# Designing a nanobody against the Docking protein 3 PH domain

Target, the PH domain of human Docking protein 3: PIKDGILYQQHVKFGKKCWRKVWALLYAGGPSGVARLESWEVRDGGLGAAGDRSAGPGRRGERRVIRLADCVSVLPADGESCPRDTGAFLLTTTERSHLLAAQHRQAWMGPICQLAF

Starting nanobody, numbered sequentially: QVQLQESGGGLVQAGGSLKLSCTASGLTFSTYDMGWFRQIARKKREFVASIEAGSGRTNYLDSVKGRFIISRDDAKNTLYLQMNSLKPEDTAVYYCAADKGSWGVIGRRTPIYWGQGTQVTVSS

In silico complex, binder last:
Amino acid sequence: PIKDGILYQQHVKFGKKCWRKVWALLYAGGPSGVARLESWEVRDGGLGAAGDRSAGPGRRGERRVIRLADCVSVLPADGESCPRDTGAFLLTTTERSHLLAAQHRQAWMGPICQLAF
Amino acid sequence: QVQLQESGGGLVQAGGSLKLSCTASGLTFSTYDMGWFRQIARKKREFVASIEAGSGRTNYLDSVKGRFIISRDDAKNTLYLQMNSLKPEDTAVYYCAADKGSWGVIGRRTPIYWGQGTQVTVSS
């Protein structure tokens, strides 16, 4: 991956919105796969798999993948309520919009845009 | 066609226990967030508990925390609610619910699916 770190992703269940802390990996396209953003919900106190530079805190739940070829737009979401000390951005694909937040949102938005467009 | 079938309701004395089950068909159960809601006559449905697909993260109505335990068995397509230390205030029709919109905002949302309900009556 060309970038990894903590993001917050909006999760909606039974009509209720909440923010989930996830470990995110950003991949450029290549022989091993398409350009994509992968994420897993973070478990407190855990470490990722040994020997993998993309490894992070211990995983909770299923891996989620957003293919960058499906992206339509990546925009700041300044009006959104978001976790403390983060900025929100909206990554829209052909099928759905993903509301994300990061401490340094431009550090994510920039590379995502470069890979998607 | 999605179907959710509750069972396990009944009459129980205060302080007693019941275990509700909900069997699902017509959906890929492991990908759905599942929940229990309850309805007392002429009031809107009240959230009781939920369990997320994949992660298994649970949430509970404050008044049932420590007394009710939600769980799921994805191999059996079944959702459970263990209800302990039951109170007369827990008397209601209990509904199983399934919701697929777990991550991101969906441009076309799938509906929340509901079961037909099972009556739980707690006598003093």

All structures and outcomes here, whether gains, losses or ties, are computational predictions rather than measurements.

## CDR2 and its neighbors

What does E52Y + S55N do to CDR2? Binder E52 forms salt bridges with target K13 and R20, while binder S55 grazes target E41.

Result: The variant scores below the starting design, our baseline, and has no reliable pose. Tyrosine cannot form those salt bridges, a possible cost, though N55 may also contribute.

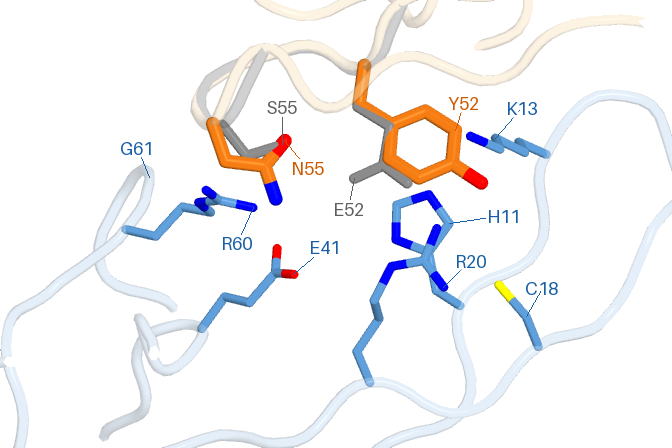
E52Y + S55N overlaid on the baseline pose near target K13, R20 and E41, with old side chains gray, new ones orange and target residues blue. Here and below, any dashes link polar atoms that lie close in one sampled model; the text goes by what most predictions agree on, which may be fewer bonds.

How does S50Y + E52Q fare? Binder S50 rests against target F14, and E52 again starts out paired with target K13 and R20.

Result: The calculation disfavors it, and the pose is uncertain. Glutamine keeps roughly the shape of glutamate without its charge, again suggesting that an acid helps here, but the bulky Y50 could also be responsible.

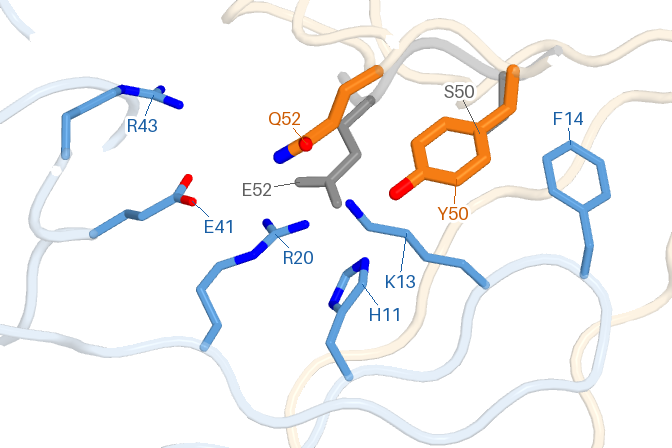
S50Y + E52Q near target K13, F14 and R20.

What follows from D33N + R57K? In CDR1, binder D33 lightly brushes target H11, K13 and F14. Binder R57 forms a salt bridge with target E41 and lies against the like-charged target R20.

Result: It scores about level with the baseline and is not kept. N33 leans on target K13, while K57 pairs with target D44 instead of E41. Trading one acidic partner for another may leave the balance unchanged.

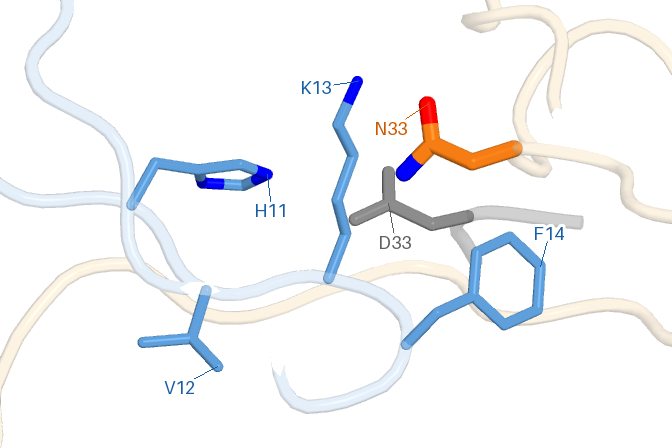
D33N beside target H11, K13 and F14.

Does S55A + I106A make a difference? Binder S55 only skims target E41, and binder I106, in CDR3, skims target R96.

Result: The calculation finds little difference, so the baseline stays. A55 meets target R60 and forms a backbone hydrogen bond with it, while A106 remains marginal beside target R96 and S97. Neither original side chain seems essential at this stage.

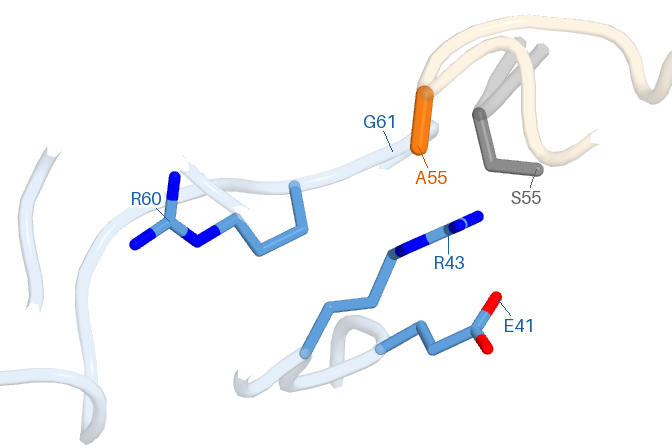
S55A near target E41, R43 and R60.

What about S55T + A98Y? Binder S55 has its faint contact with target E41, and binder A98, in CDR3, is just within reach of target F14.

Result: This variant scores below the baseline, without a dependable pose. Both replacements add bulk, especially the tyrosine, so crowding is plausible but cannot be assigned to either.

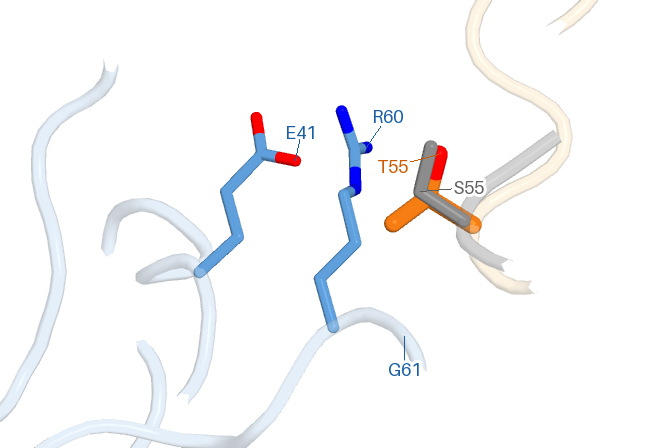
S55T overlaid on the baseline pose near target E41 and R60.

How does E52D + R108V compare? Binder E52 bridges target K13 and R20 but also sits near the like-charged target E41. Binder R108, in CDR3, has no lasting target contact.

Result: The calculation favors it, and both replacements enter the baseline. D52 keeps both salt bridges and remains near target E41, while V108 stays clear of the target. Binder D99 gains contact with target K13, and binder S50 leaves target F14. The shorter acid may fit better, but removing the arginine could help indirectly.

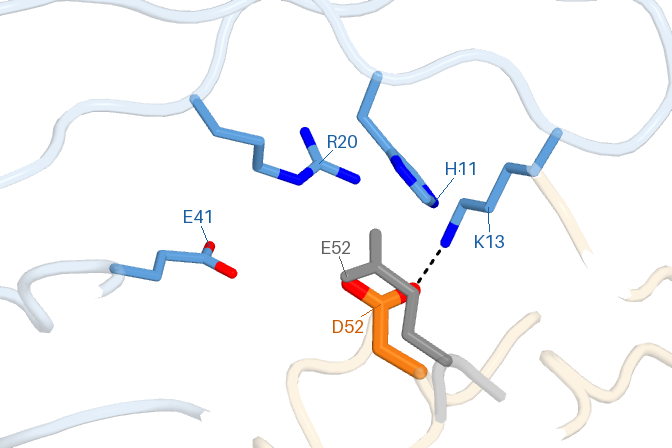
E52D among target K13, R20 and E41.

## CDR1 and the middle of CDR3

What happens with D33Y + G104D + V105T + P111K? Binder D33 now hydrogen-bonds to target H11 and touches K13. Binder G104 and V105 make backbone hydrogen bonds with target Q10 and S97, respectively, while binder P111 makes no steady contact.

Result: The variant scores above the baseline and replaces it. Y33 spreads across target H11, K13 and F14. D104 lies against target R96 and hydrogen-bonds to the target S97 backbone. T105 hydrogen-bonds to target Q10 and nestles against Q10, H11 and V12, while K111 stays off the interface. Broader side-chain contact probably helps, although the credit cannot be divided among the replacements.

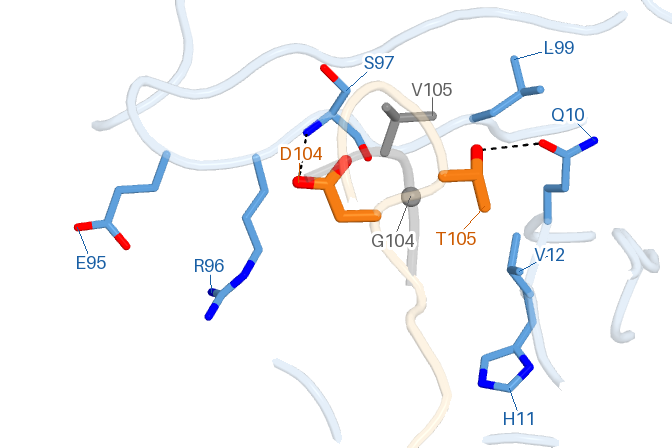
G104D + V105T beside target Q10, H11, V12, R96 and S97.

Where does Y33D + D104S lead? Binder Y33 covers target H11, K13 and F14, and binder D104 engages target R96 and S97.

Result: It scores far below the baseline. D33 hydrogen-bonds to target H11 and touches K13 but misses F14. S104 keeps the contacts of the aspartate, yet neighboring binder T105 loses target Q10 and V12. The missing ring, or the missing negative charge beside target R96, may explain the drop.

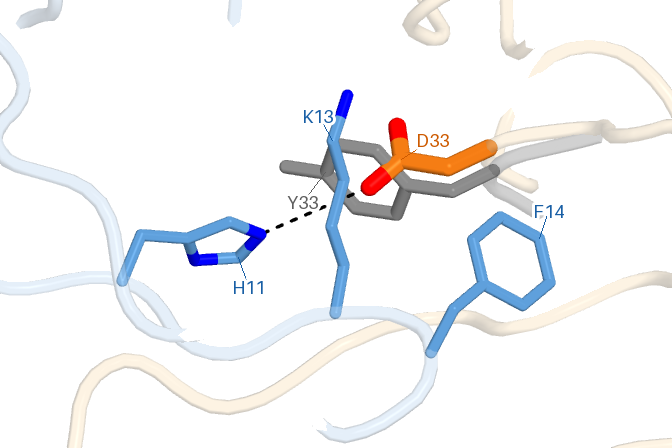
Y33D beside target H11, K13 and F14.

## Across CDR2 and CDR3

What is the effect of S55G + A98S? Binder S55 now brushes target R43, and binder A98 brushes target F14.

Result: This pair is favored by the calculation and becomes the baseline. G55 just reaches target R60, and S98 remains marginal at target F14. Elsewhere, binder T105 gains target K17 and binder D99 regains target K13, while binder D52 loses its salt bridge to that lysine. The replaced residues' own contacts do not explain the gain, though glycine may let CDR2 settle differently.

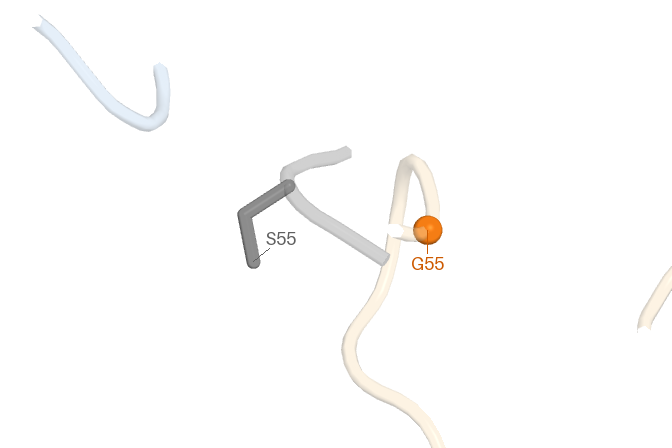
S55G, with the earlier binder overlaid on the new pose and no target residue near enough to draw.

How does R57N + T105V perform? Binder R57 now forms salt bridges with both target E41 and D44. Binder T105 hydrogen-bonds to target Q10 and also contacts H11, V12 and K17.

Result: The calculation strongly disfavors it. N57 only grazes the acidic pair. V105 touches target Q10 and L99 and makes a backbone hydrogen bond with target S97, but loses the threonine's bond to Q10. Losing the positive charge, the hydroxyl or both is the likely cost.

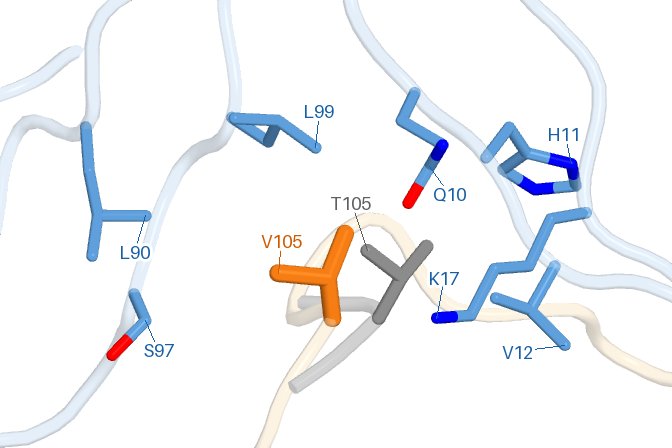
T105V near target Q10, V12, S97 and L99.

What comes of Y33F + G35Y + T105I + I106V? Binder Y33 and T105 now hydrogen-bond to target H11 and Q10, respectively. Binder G35, in CDR1, lies just beside target F14, and binder I106 rests on target L90 and S97.

Result: The variant falls far below the baseline and cannot be placed with confidence. It removes hydrogen-bonding hydroxyls and puts a ring where glycine had no side chain, any of which could disturb the fit.

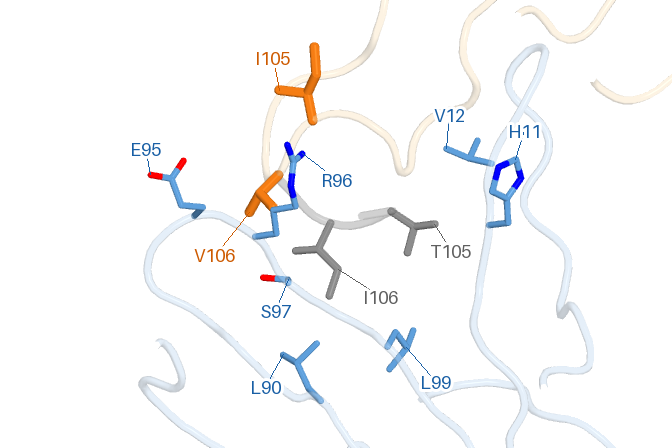
T105I + I106V overlaid on the baseline pose near target V12, L90, S97 and L99.

What does D52E + T105S change? Binder D52 pairs with target R20, and binder T105 sits against target Q10, H11, V12 and K17.

Result: It is heavily disfavored by the calculation. E52 keeps the salt bridge to target R20, but binder R57 loses its bridge to target E41. S105 hydrogen-bonds to the backbone of target S97 and L99 instead of keeping the threonine's contacts. Position 105 may need both a methyl and a hydroxyl, although the longer acid could share the blame.

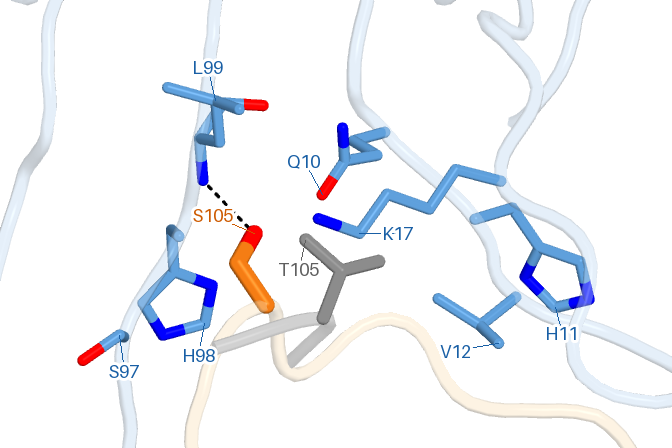
T105S near target Q10, V12, S97 and L99.

## Around target H11 and K13

How does G56E + G101L turn out? Binder G56, in CDR2, skims target R60, and binder G101, in CDR3, skims target H11, V12 and K13.

Result: The variant scores far below the baseline, with no trustworthy pose. These glycines may provide clearance or backbone shapes that other residues adopt poorly.

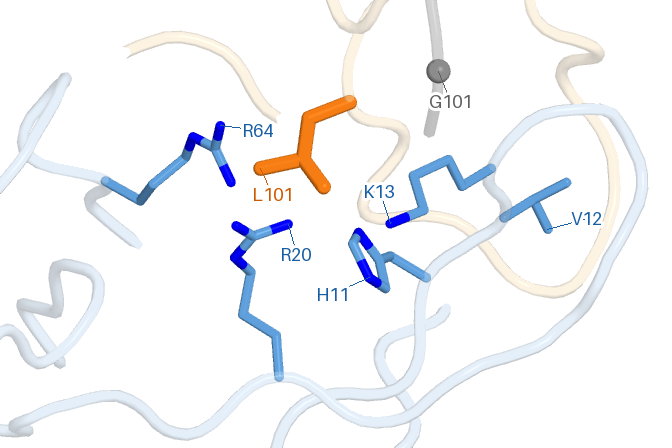
G101L near target H11, V12, K13 and R20.

What does Y33W + I106D bring? Binder Y33 hydrogen-bonds to target H11 and lies along K13, while binder I106 contacts target L90 and S97.

Result: The calculation disfavors it by a wide margin and leaves the pose unresolved. Tryptophan is larger than tyrosine and lacks its hydroxyl, and aspartate puts a charge beside a target leucine. Either could hurt.

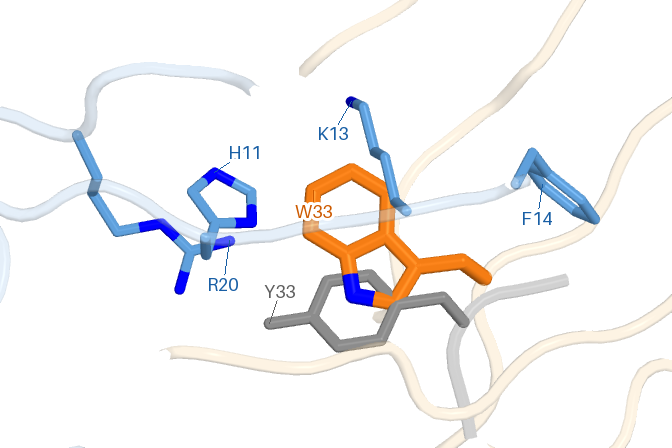
Y33W beside target H11, K13 and F14.

How does the interface respond to S50N + G101N? Binder S50 now hydrogen-bonds to target K13, and binder G101 lies lightly along target H11 to K13.

Result: The variant scores far below the baseline, and the pose shifts. N50 touches target F14, and N101 hydrogen-bonds to target R20. Binder D52 switches from target R20 to K13, and binder R57 loses its salt bridge with target E41. The larger side chains may displace the binder and disrupt its charge pairing.

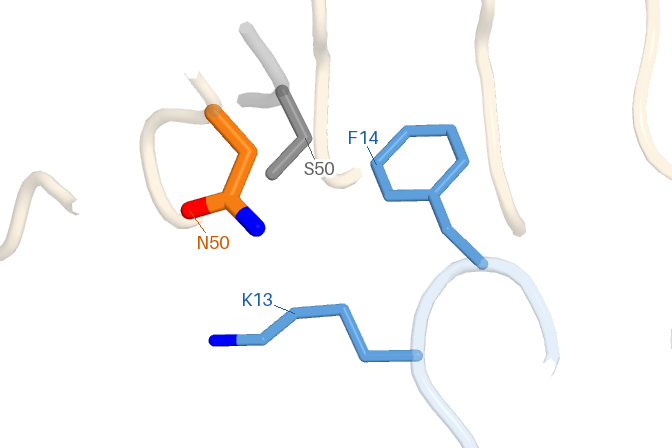
S50N beside target K13 and F14.

What about Y33W + S102V? Binder Y33 engages target H11 and K13, while binder S102, in CDR3, forms a backbone hydrogen bond with target V12.

Result: It is strongly disfavored, and no convincing pose emerges. Both variants carrying W33 do badly, which casts suspicion on the larger ring, but neither tests it alone. Branched V102 could also distort the backbone pairing.

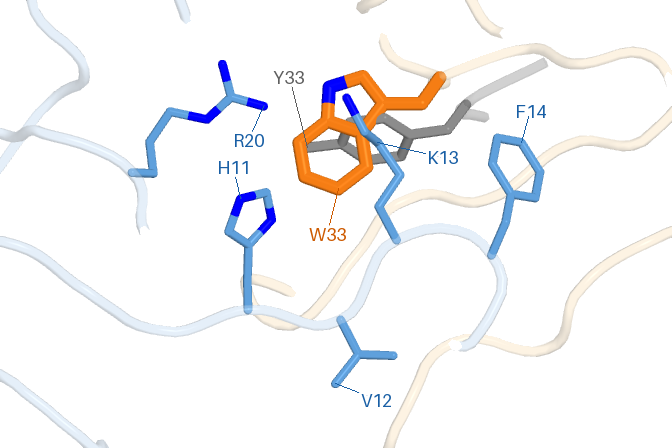
Y33W near target H11, K13, F14 and R20.

## What the target wants from a binder

The best design carries D33Y + E52D + S55G + A98S + G104D + V105T + R108V + P111K. It scores far above the start, and its interface is predicted with confidence.

Final sequence: QVQLQESGGGLVQAGGSLKLSCTASGLTFSTYYMGWFRQIARKKREFVASIDAGGGRTNYLDSVKGRFIISRDDAKNTLYLQMNSLKPEDTAVYYCASDKGSWDTIGVRTKIYWGQGTQVTVSS

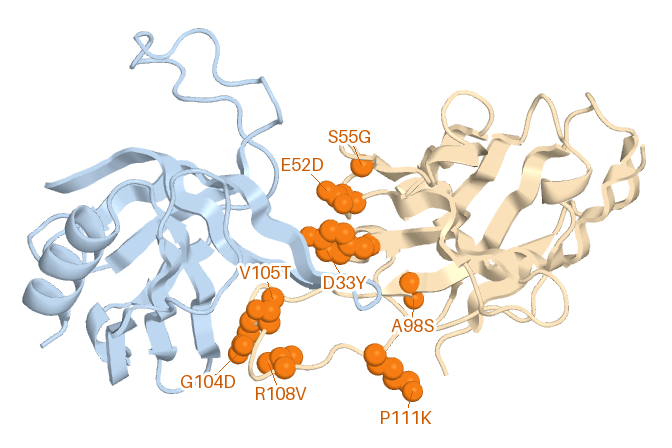
The whole final complex, with the target pale blue, the binder pale orange and side chains that differ from the start as orange spheres.

The predictions favor a CDR3 that follows the target's strands. Binder S102 pairs with the target V12 backbone, D104 brings an acid to target R96, and T105 offers a small, branched, polar side chain to target Q10 and its neighbors. Hydrophobic binder I106 meets target L90.

Binder Y33 supplies a ring and a hydrogen bond at target H11. Binder F37, A97, D99 and I112 surround target F14, and binder W103 lies against target Q9, H11, R20 and R64, though none of these five binder positions is varied. In CDR2, the models favor a short acid at 52 facing target R20 and a positive side chain at 57 facing target E41 and D44.

The calculation disfavors variants that neutralize binder 52 or 57, replace Y33 or T105 once they are in place, or add substantial bulk at binder 35, 50, 56, 98 or 101. Because replacements always come in groups, these preferences are inferences about predicted binding.